# Designing a minibinder for a rubrerythrin diiron-binding domain

The target is an archaeal rubrerythrin diiron-binding domain-containing protein.

Target sequence: MVEIRTSDELLTFLQKALEIEASFESMSQWESYINIKKDEFRDVVSELISESEKHKAMVEELISKVKVNHQWQMPSIRPREFDFKNKTEFEIMMELSKYEKLAYDIYKNIYDALKKSDLTNLVREGDSGLFFSTLELLINDESDHQSKIARYVGKVERIR

Starting binder sequence: QGLSEEEIWHMVRIAVILIFFLYGSDPEEAIEALKEILEEMEEAGLPSEEARELVEEAIEEYEELAEEEEAEQ

The predicted pose of the binder on its target:
């Protein structure tokens, strides 16, 4: 059982979530490769990019609600650069599946840890309800993404 | 730089929790990530015995989980 004890812990975890979402958003640099693919592959990847933009804004809002120690400095994010060149659609989807699991796991674990934590020194007074409801939306969205990728992967394996 | 032992312990604790948050359902990946932390600590010459023990205890817990999963097969 893990509880979050300090706001710099919570900010570090949220910053990692932000980095994961920025990584999905960076896939937009491959738009020309994505657009020539089969409709289902293109549709899944395009949705992940669009959702990552929304999720970045949601995580940034969560960060803004954390009580910040003036001494703490937010580290720079370093998004992962996906490489679509020389990979099959299946290989790309398997890689994306692993990364979506990281997104789901971090949101779910932050949520579960916060439920066991003293929020008095972590989240601004009056914001805890919105904090939990935002995490619930993020968790549900990531669960949906995992299901969509799993359906795509299952179809490709059966047809082959 | 000149980090105190307390600062090192705090940083390592955060990293251990982050690894649990990211890889807690995959003991083998969690173990790999934790071993990387140990390697970084040794390369930096960081002498915090408590921080080292924190990482080693986490590795042992994941090794037990990995053995239980194999036994269920």
């Amino acid at each position: 059982m893990v509880e979050i004890r300090t706001s710099d812990e919570l900010l570090t975890f949220l910053q990692k979530a932000l980095e994961i979402e920025a990584s999905f958003e960076s896939m937009s640099q491959w738009e020309s490769y994505i657009n020539i693919k089969k409709d289902e592959f293109r549709d899944v990847v395009s949705e992940l990019i669009s959702e990552s933009e929304k999720h970045k804004a949601m995580v940034e809002e969560l960060i803004s609600k954390v009580k910040v120690n003036h001494q703490w400095q937010m580290p720079s994010i370093r998004p992962r650069e996906f490489d679509f060149k020389n990979k099959t659609e299946f290989e790309i989807m398997m890689e994306l599946s692993k990364y979506e699991k990281l997104a789901y796991d971090i949101y779910k674990n932050i949520y579960d840890a916060l439920k066991k934590s003293d929020l008095t020194n972590l989240v601004r007074e009056g914001d805890s309800g919105l904090f939990f409801s935002t995490l619930e939306l993020l968790i549900n969205d990531e669960s949906d993404h995992q299901s969509k990728i799993a359906r795509y992967v299952g179809k490709v394996e059966r047809i082959r | 730089q000149g980090l105190s032992e307390e600062e090192i312990w705090h940083m390592v604790r955060i990293a251990v929790i982050l690894i649990f948050f990211l890889y807690g359902s995959d003991p083998e990946e969690a173990i790999e990530a934790l071993k990387e932390i140990l390697e970084e600590m040794e390369e930096a010459g960081l002498p915090s015995e408590e921080a080292r023990e924190l990482v080693e205890e986490a590795i042992e817990e994941y090794e037990e989980l990995a053995e239980e999963e194999e036994a269920e097969q």

All structures and binding changes described here are computational predictions, not experimental observations.

## The binder's first helix and adjoining loop

Q: Trial 1 changes the binder's W to M at position 9, I to L at 17 and F to L at 21. What happens?

A: Predicted binding is far weaker. In the starting design, binder I17 and F21 rest against target V2 and F13, and F21 also reaches N109, I110 and A113. The variant has no reliable placement, so its contacts cannot be compared.

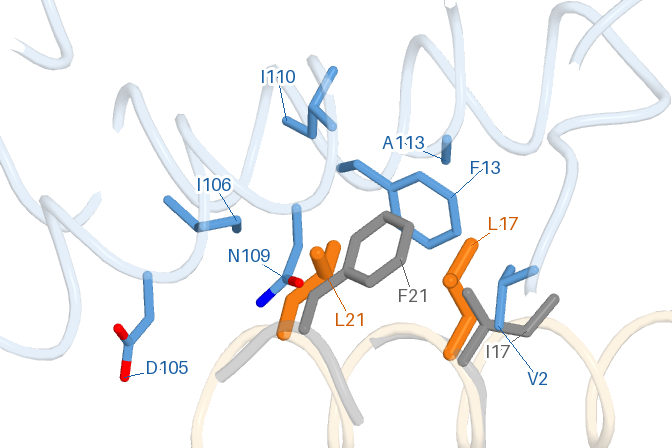
F to L at 21 and I to L at 17, overlaid on the earlier pose near target V2, F13 and N109, with old side chains gray, new ones orange and target residues blue. The close-ups each come from a single predicted structure, whose polar contacts are dashed; the description keeps to bonds found in a majority of the models.

Q: Trial 2 makes R to I at position 13, I to V at 14 and L to Y at 18. How does it fare?

A: Predicted affinity is much lower, and the pose is uncertain. Isoleucine cannot keep binder R13's salt bridge to target E9, and tyrosine may be too bulky beside target F13 and K16.

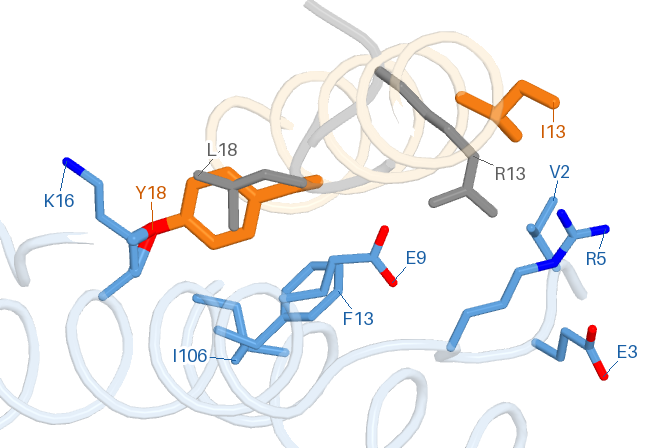
L to Y at 18 and R to I at 13, with target E9, F13 and K16.

Q: What follows in trial 3 from W to Y at position 9, F to Y at 20 and F to I at 21?

A: Predicted binding weakens sharply. Binder W9 only grazes target R5, while F20 and F21 touch target V2. Without a trustworthy new pose, the cause stays open.

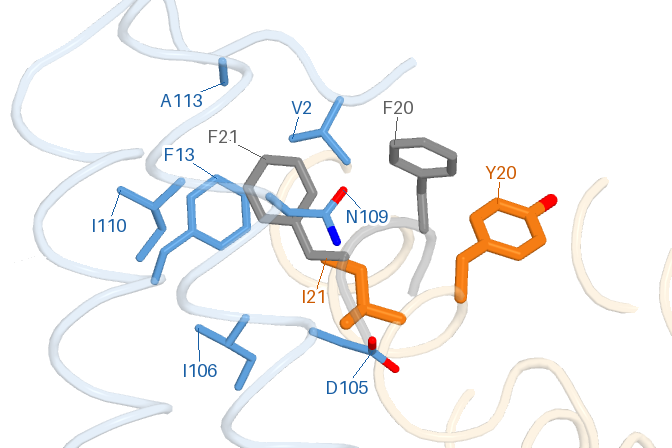
F to I at 21 and F to Y at 20, with target V2, F13 and N109.

Q: Trial 4 tries H to N at position 10, R to E at 13 and S to N at 25. What results?

A: Predicted affinity is far lower, with no dependable pose. Reversing the charge at 13 plausibly turns attraction to target E9 into repulsion. Binder S25's hydrogen bond to target K101 is also at stake.

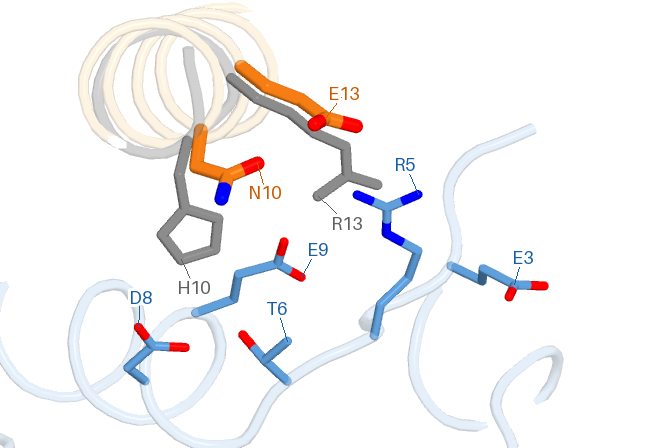
R to E at 13 and H to N at 10, overlaid on the earlier pose near target R5 and E9.

Q: How does trial 5 do, with I to Q at position 14, F to Y at 21 and S to D at 25?

A: Its predicted binding is much weaker, and its placement is unresolved. The added hydroxyl at 21 may suit the largely nonpolar patch around target V2 and I110 poorly.

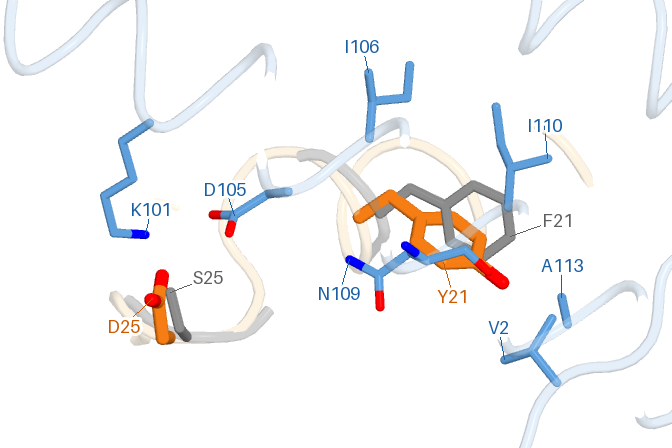
F to Y at 21 and S to D at 25, overlaid on the earlier pose near target V2, K101 and N109.

Q: Trial 6 combines I to A at position 14, L to I at 18 and F to I at 21. What happens?

A: Predicted binding is far stronger, and all three changes enter the running best. The binder shifts. Its A14 keeps target E9 and T12 and adds F13, while its I18 adds T12 and I106. Binder I21 retains target V2, F13 and N109 but gives up I110, A113 and a backbone hydrogen bond.

Smaller side chains may let the helix settle closer. The change at 21 also appears in trial 3, so its companions evidently matter.

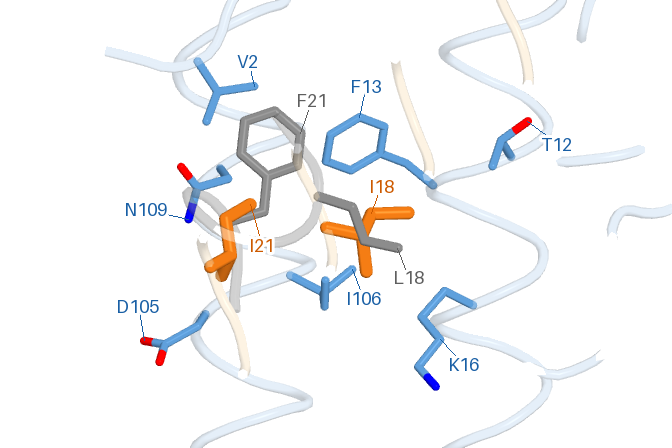
F to I at 21 and L to I at 18, with target V2, F13, I106 and N109.

## The second helix alongside the first

Q: Trial 7 alters helix 2 with E to W at position 29, E to Q at 32 and I to L at 37. What is the effect?

A: Predicted affinity is essentially unchanged, so the running best stands. Positions 29 and 32 have no lasting target contact before or after, and either residue at 37 merely brushes target M74.

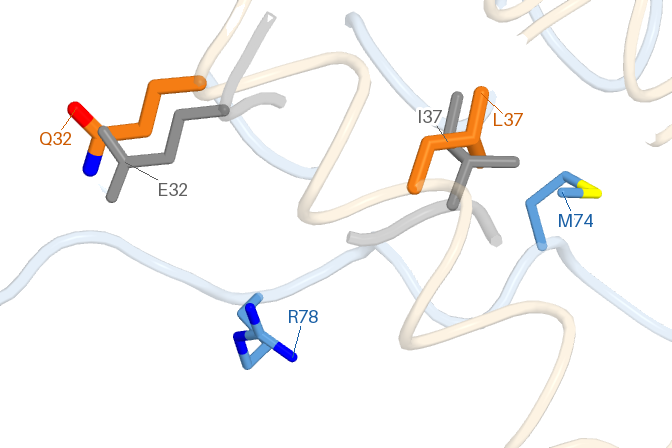
I to L at 37 and E to Q at 32, with target M74 and R78.

Q: What comes of trial 8, with A to L at position 15, I to Q at 17 and E to Y at 40?

A: Predicted affinity is higher, and this becomes the running best. Binder L15 sits against target T12 and M74, which alanine scarcely reached. Binder Q17 trades contact with target F13 for a hydrogen bond to the E3 backbone. Binder Y40 keeps target P75 and adds packing and a hydrogen bond with W72.

Binder E29 and E36 also engage target R78. The gain belongs to the set, since no change is tested alone.

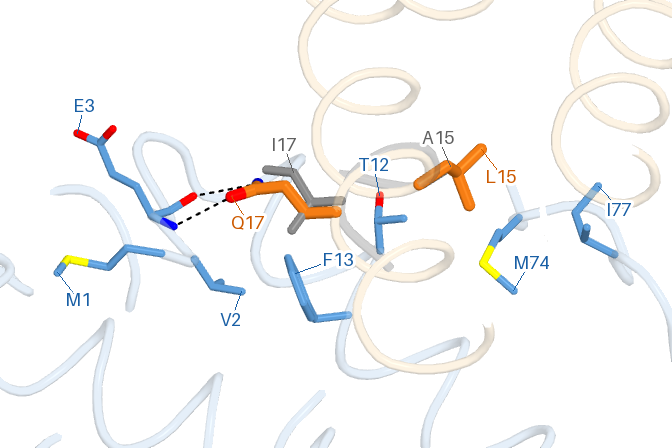
I to Q at 17 and A to L at 15, with target V2, E3, T12 and M74.

Q: Trial 9 introduces Q to K at position 17, A to L at 33 and I to P at 37. How does it compare?

A: Predicted binding is much weaker, with no credible pose. Proline may distort helix 2 where it meets target I77, and leucine may crowd target R78.

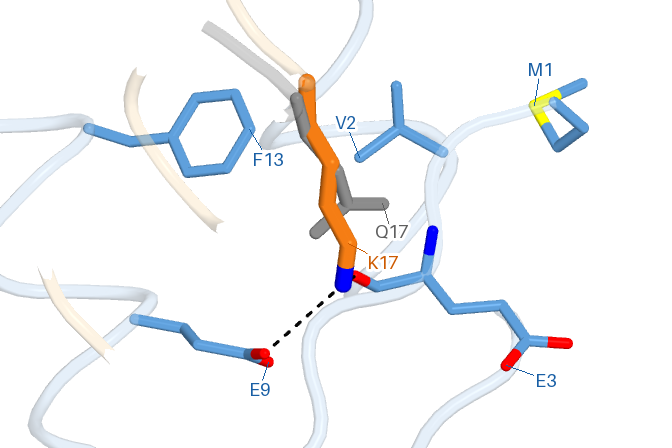
Q to K at 17, with target V2, E3 and F13.

Q: In trial 10, what do R to A at position 13, Y to H at 23 and E to M at 36 do?

A: They lower predicted affinity greatly. Alanine loses binder R13's salt bridges to target E3 and E9 and its hydrogen bond to the E3 backbone. Binder H23 and M36 both let go of target R78. Lost charge pairing on both helices probably contributes.

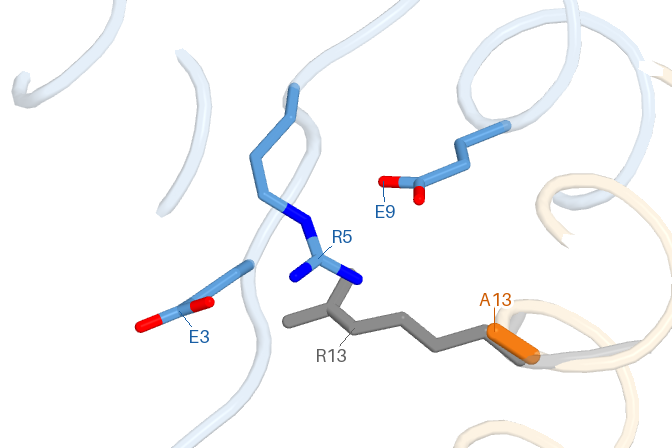
R to A at 13, with target E3, R5 and E9.

## The central patch and its flanks

Q: Trial 11 makes H to F at position 10, R to A at 13 and I to F at 21. What results?

A: Predicted binding is far weaker, and the pose is unreliable. Binder H10 and R13 both make polar bonds to target E9 that their replacements cannot supply.

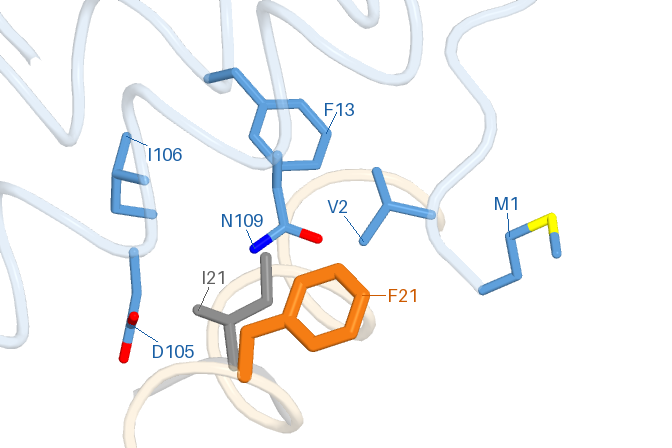
I to F at 21, overlaid on the earlier pose near target V2, F13 and N109.

Q: How does trial 12 fare, with I to T at position 21, E to R at 32 and L to E at 46?

A: Predicted affinity falls steeply. Binder I21 spans target V2, F13, D105, I106 and N109, whereas the smaller, polar threonine touches only D105. Position 32 swaps a salt bridge with target R78 for a like charge near R80, and loop position 46 loses target W72.

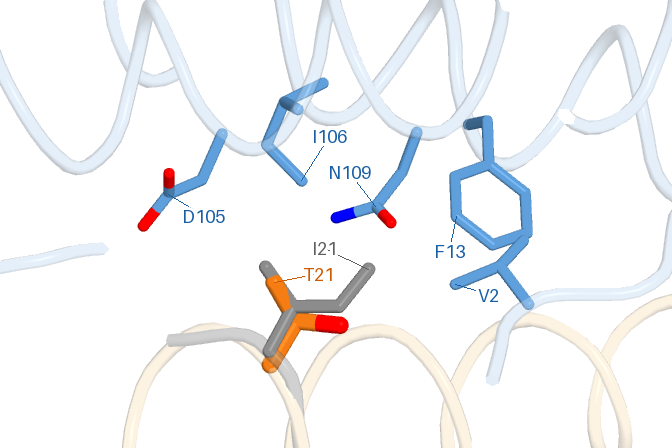
I to T at 21, with target V2, F13 and D105.

Q: Trial 13 tries A to L at position 14, L to N at 22 and A to G at 44. What follows?

A: Much weaker predicted binding, with no settled pose. Asparagine is a poor substitute for binder L22 against target L102 and I106, and leucine at 14 may overfill the space beside target T12 and F13.

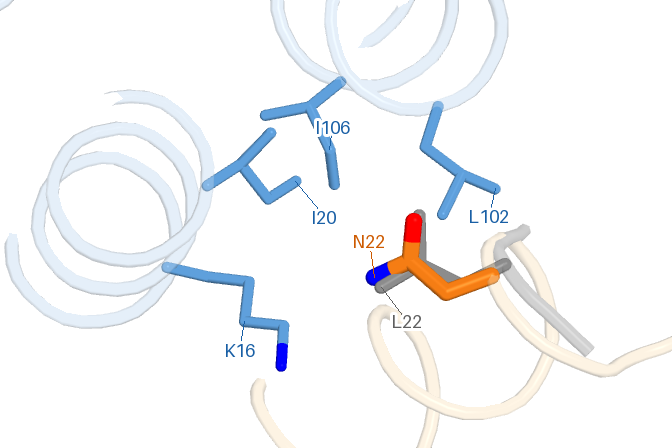
L to N at 22, overlaid on the earlier pose near target K16, L102 and I106.

Q: What about trial 14, with R to K at position 13, L to V at 15 and I to T at 21?

A: Predicted affinity is much lower, and placement is uncertain. Lysine keeps the charge but may miss arginine's hydrogen-bond geometry at target E3, while valine may fall short of target M74.

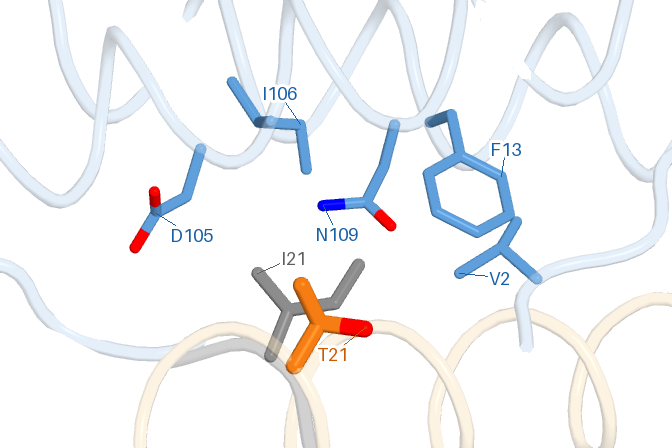
I to T at 21, with target F13, I106 and N109.

Q: Trial 15 uses I to V at position 18, E to D at 32 and Y to H at 40. What happens?

A: Predicted binding is weaker. Binder V18 loses target T12 and I106, binder D32 misses target R78, and binder H40 keeps target P75 but not W72. Each replacement is shorter, suggesting that reach matters.

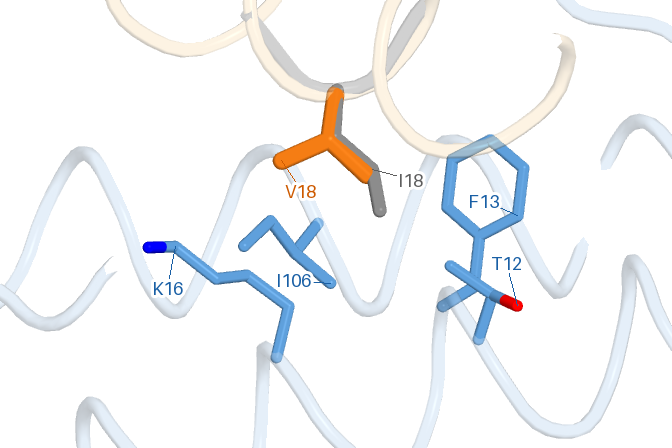
I to V at 18, with target T12, F13, K16 and I106.

Q: How does trial 16 do, with Q to R at position 17, L to Y at 22 and E to Y at 32?

A: Its predicted affinity is far lower, without a reliable pose. Tyrosine at 32 cannot form the salt bridge to target R78, and the larger residues at 17 and 22 may crowd target V2 and L102.

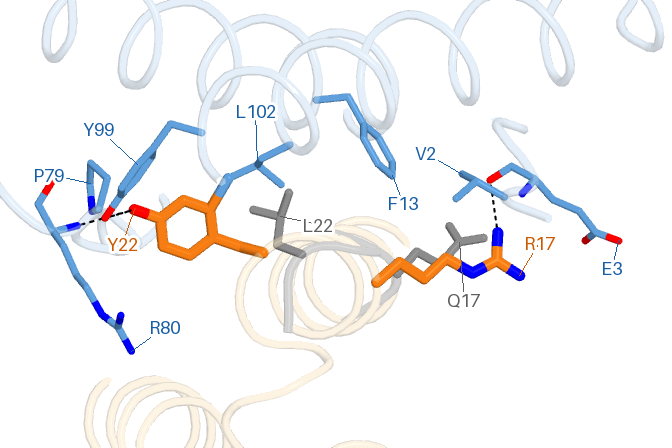
L to Y at 22 and Q to R at 17, with target V2, E3 and L102.

Q: Trial 17 makes I to K at position 21, E to D at 36 and L to H at 46. What results?

A: Predicted binding weakens greatly. Binder K21 retains only target V2, consistent with a charge fitting poorly near F13 and I106. Binder D36 hardly reaches target I77 or R78, and binder H46 loses target W72.

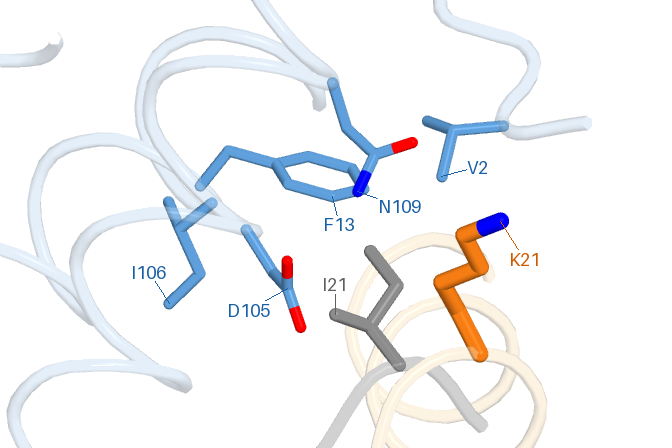
I to K at 21, with target V2, F13 and I106.

Q: What is the effect in trial 18 of E to D at position 29, E to D at 32 and A to S at 33?

A: Predicted affinity is lower. All three helix 2 positions lose target R78, although binder D29 pairs with target R80 instead. Keeping the negative charge appears insufficient without glutamate's length.

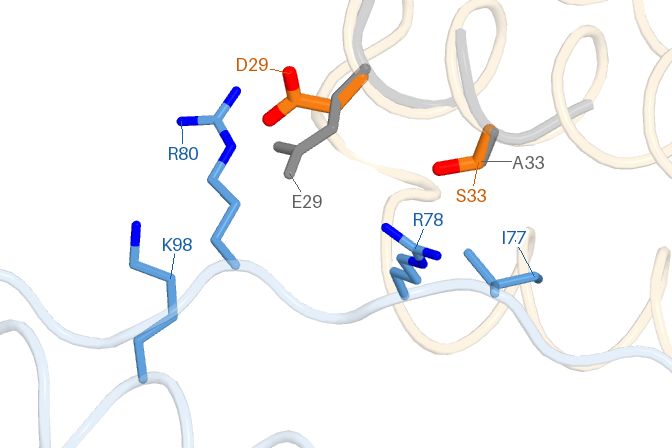
E to D at 29 and A to S at 33, with target R78 and R80.

## What the target wants from a binder

The overall best is the trial 8 design, which includes the trial 6 changes. Its predicted binding is far stronger than the starting design's.

Final binder sequence: QGLSEEEIWHMVRALVQIIFILYGSDPEEAIEALKEILEYMEEAGLPSEEARELVEEAIEEYEELAEEEEAEQ

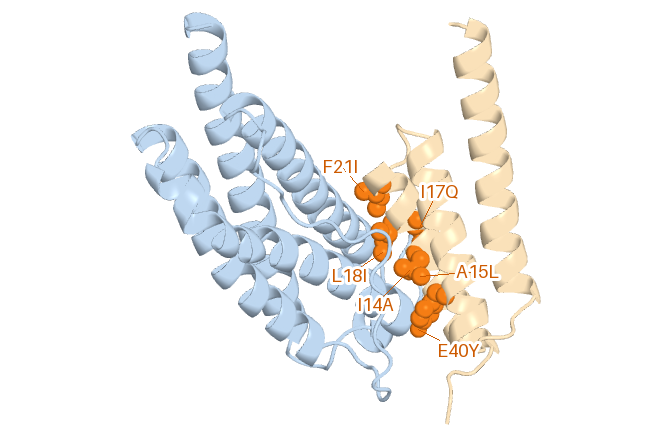
The final complex, with the target pale blue, the binder pale orange and side chains that differ from the start as orange spheres.

Because changes come in groups, individual preferences are inferences. On helix 1, the predictions favor a small residue at 14 and aliphatic side chains at 15, 18, 21 and 22, covering target V2, T12, F13, M74, L102 and I106. Beside them, binder H10, R13 and Q17 supply polar bonds to target E3 and E9.

On helix 2, they favor glutamates at 29, 32 and 36 around target R78, although 29 and 32 tolerate replacement before those salt bridges form. Binder Y40 and loop residue L46 cover target W72.

The predictions argue against polar or charged residues at 21, replacing the arginine at 13, shortening the side chains that reach target R78 or W72, and proline within helix 2.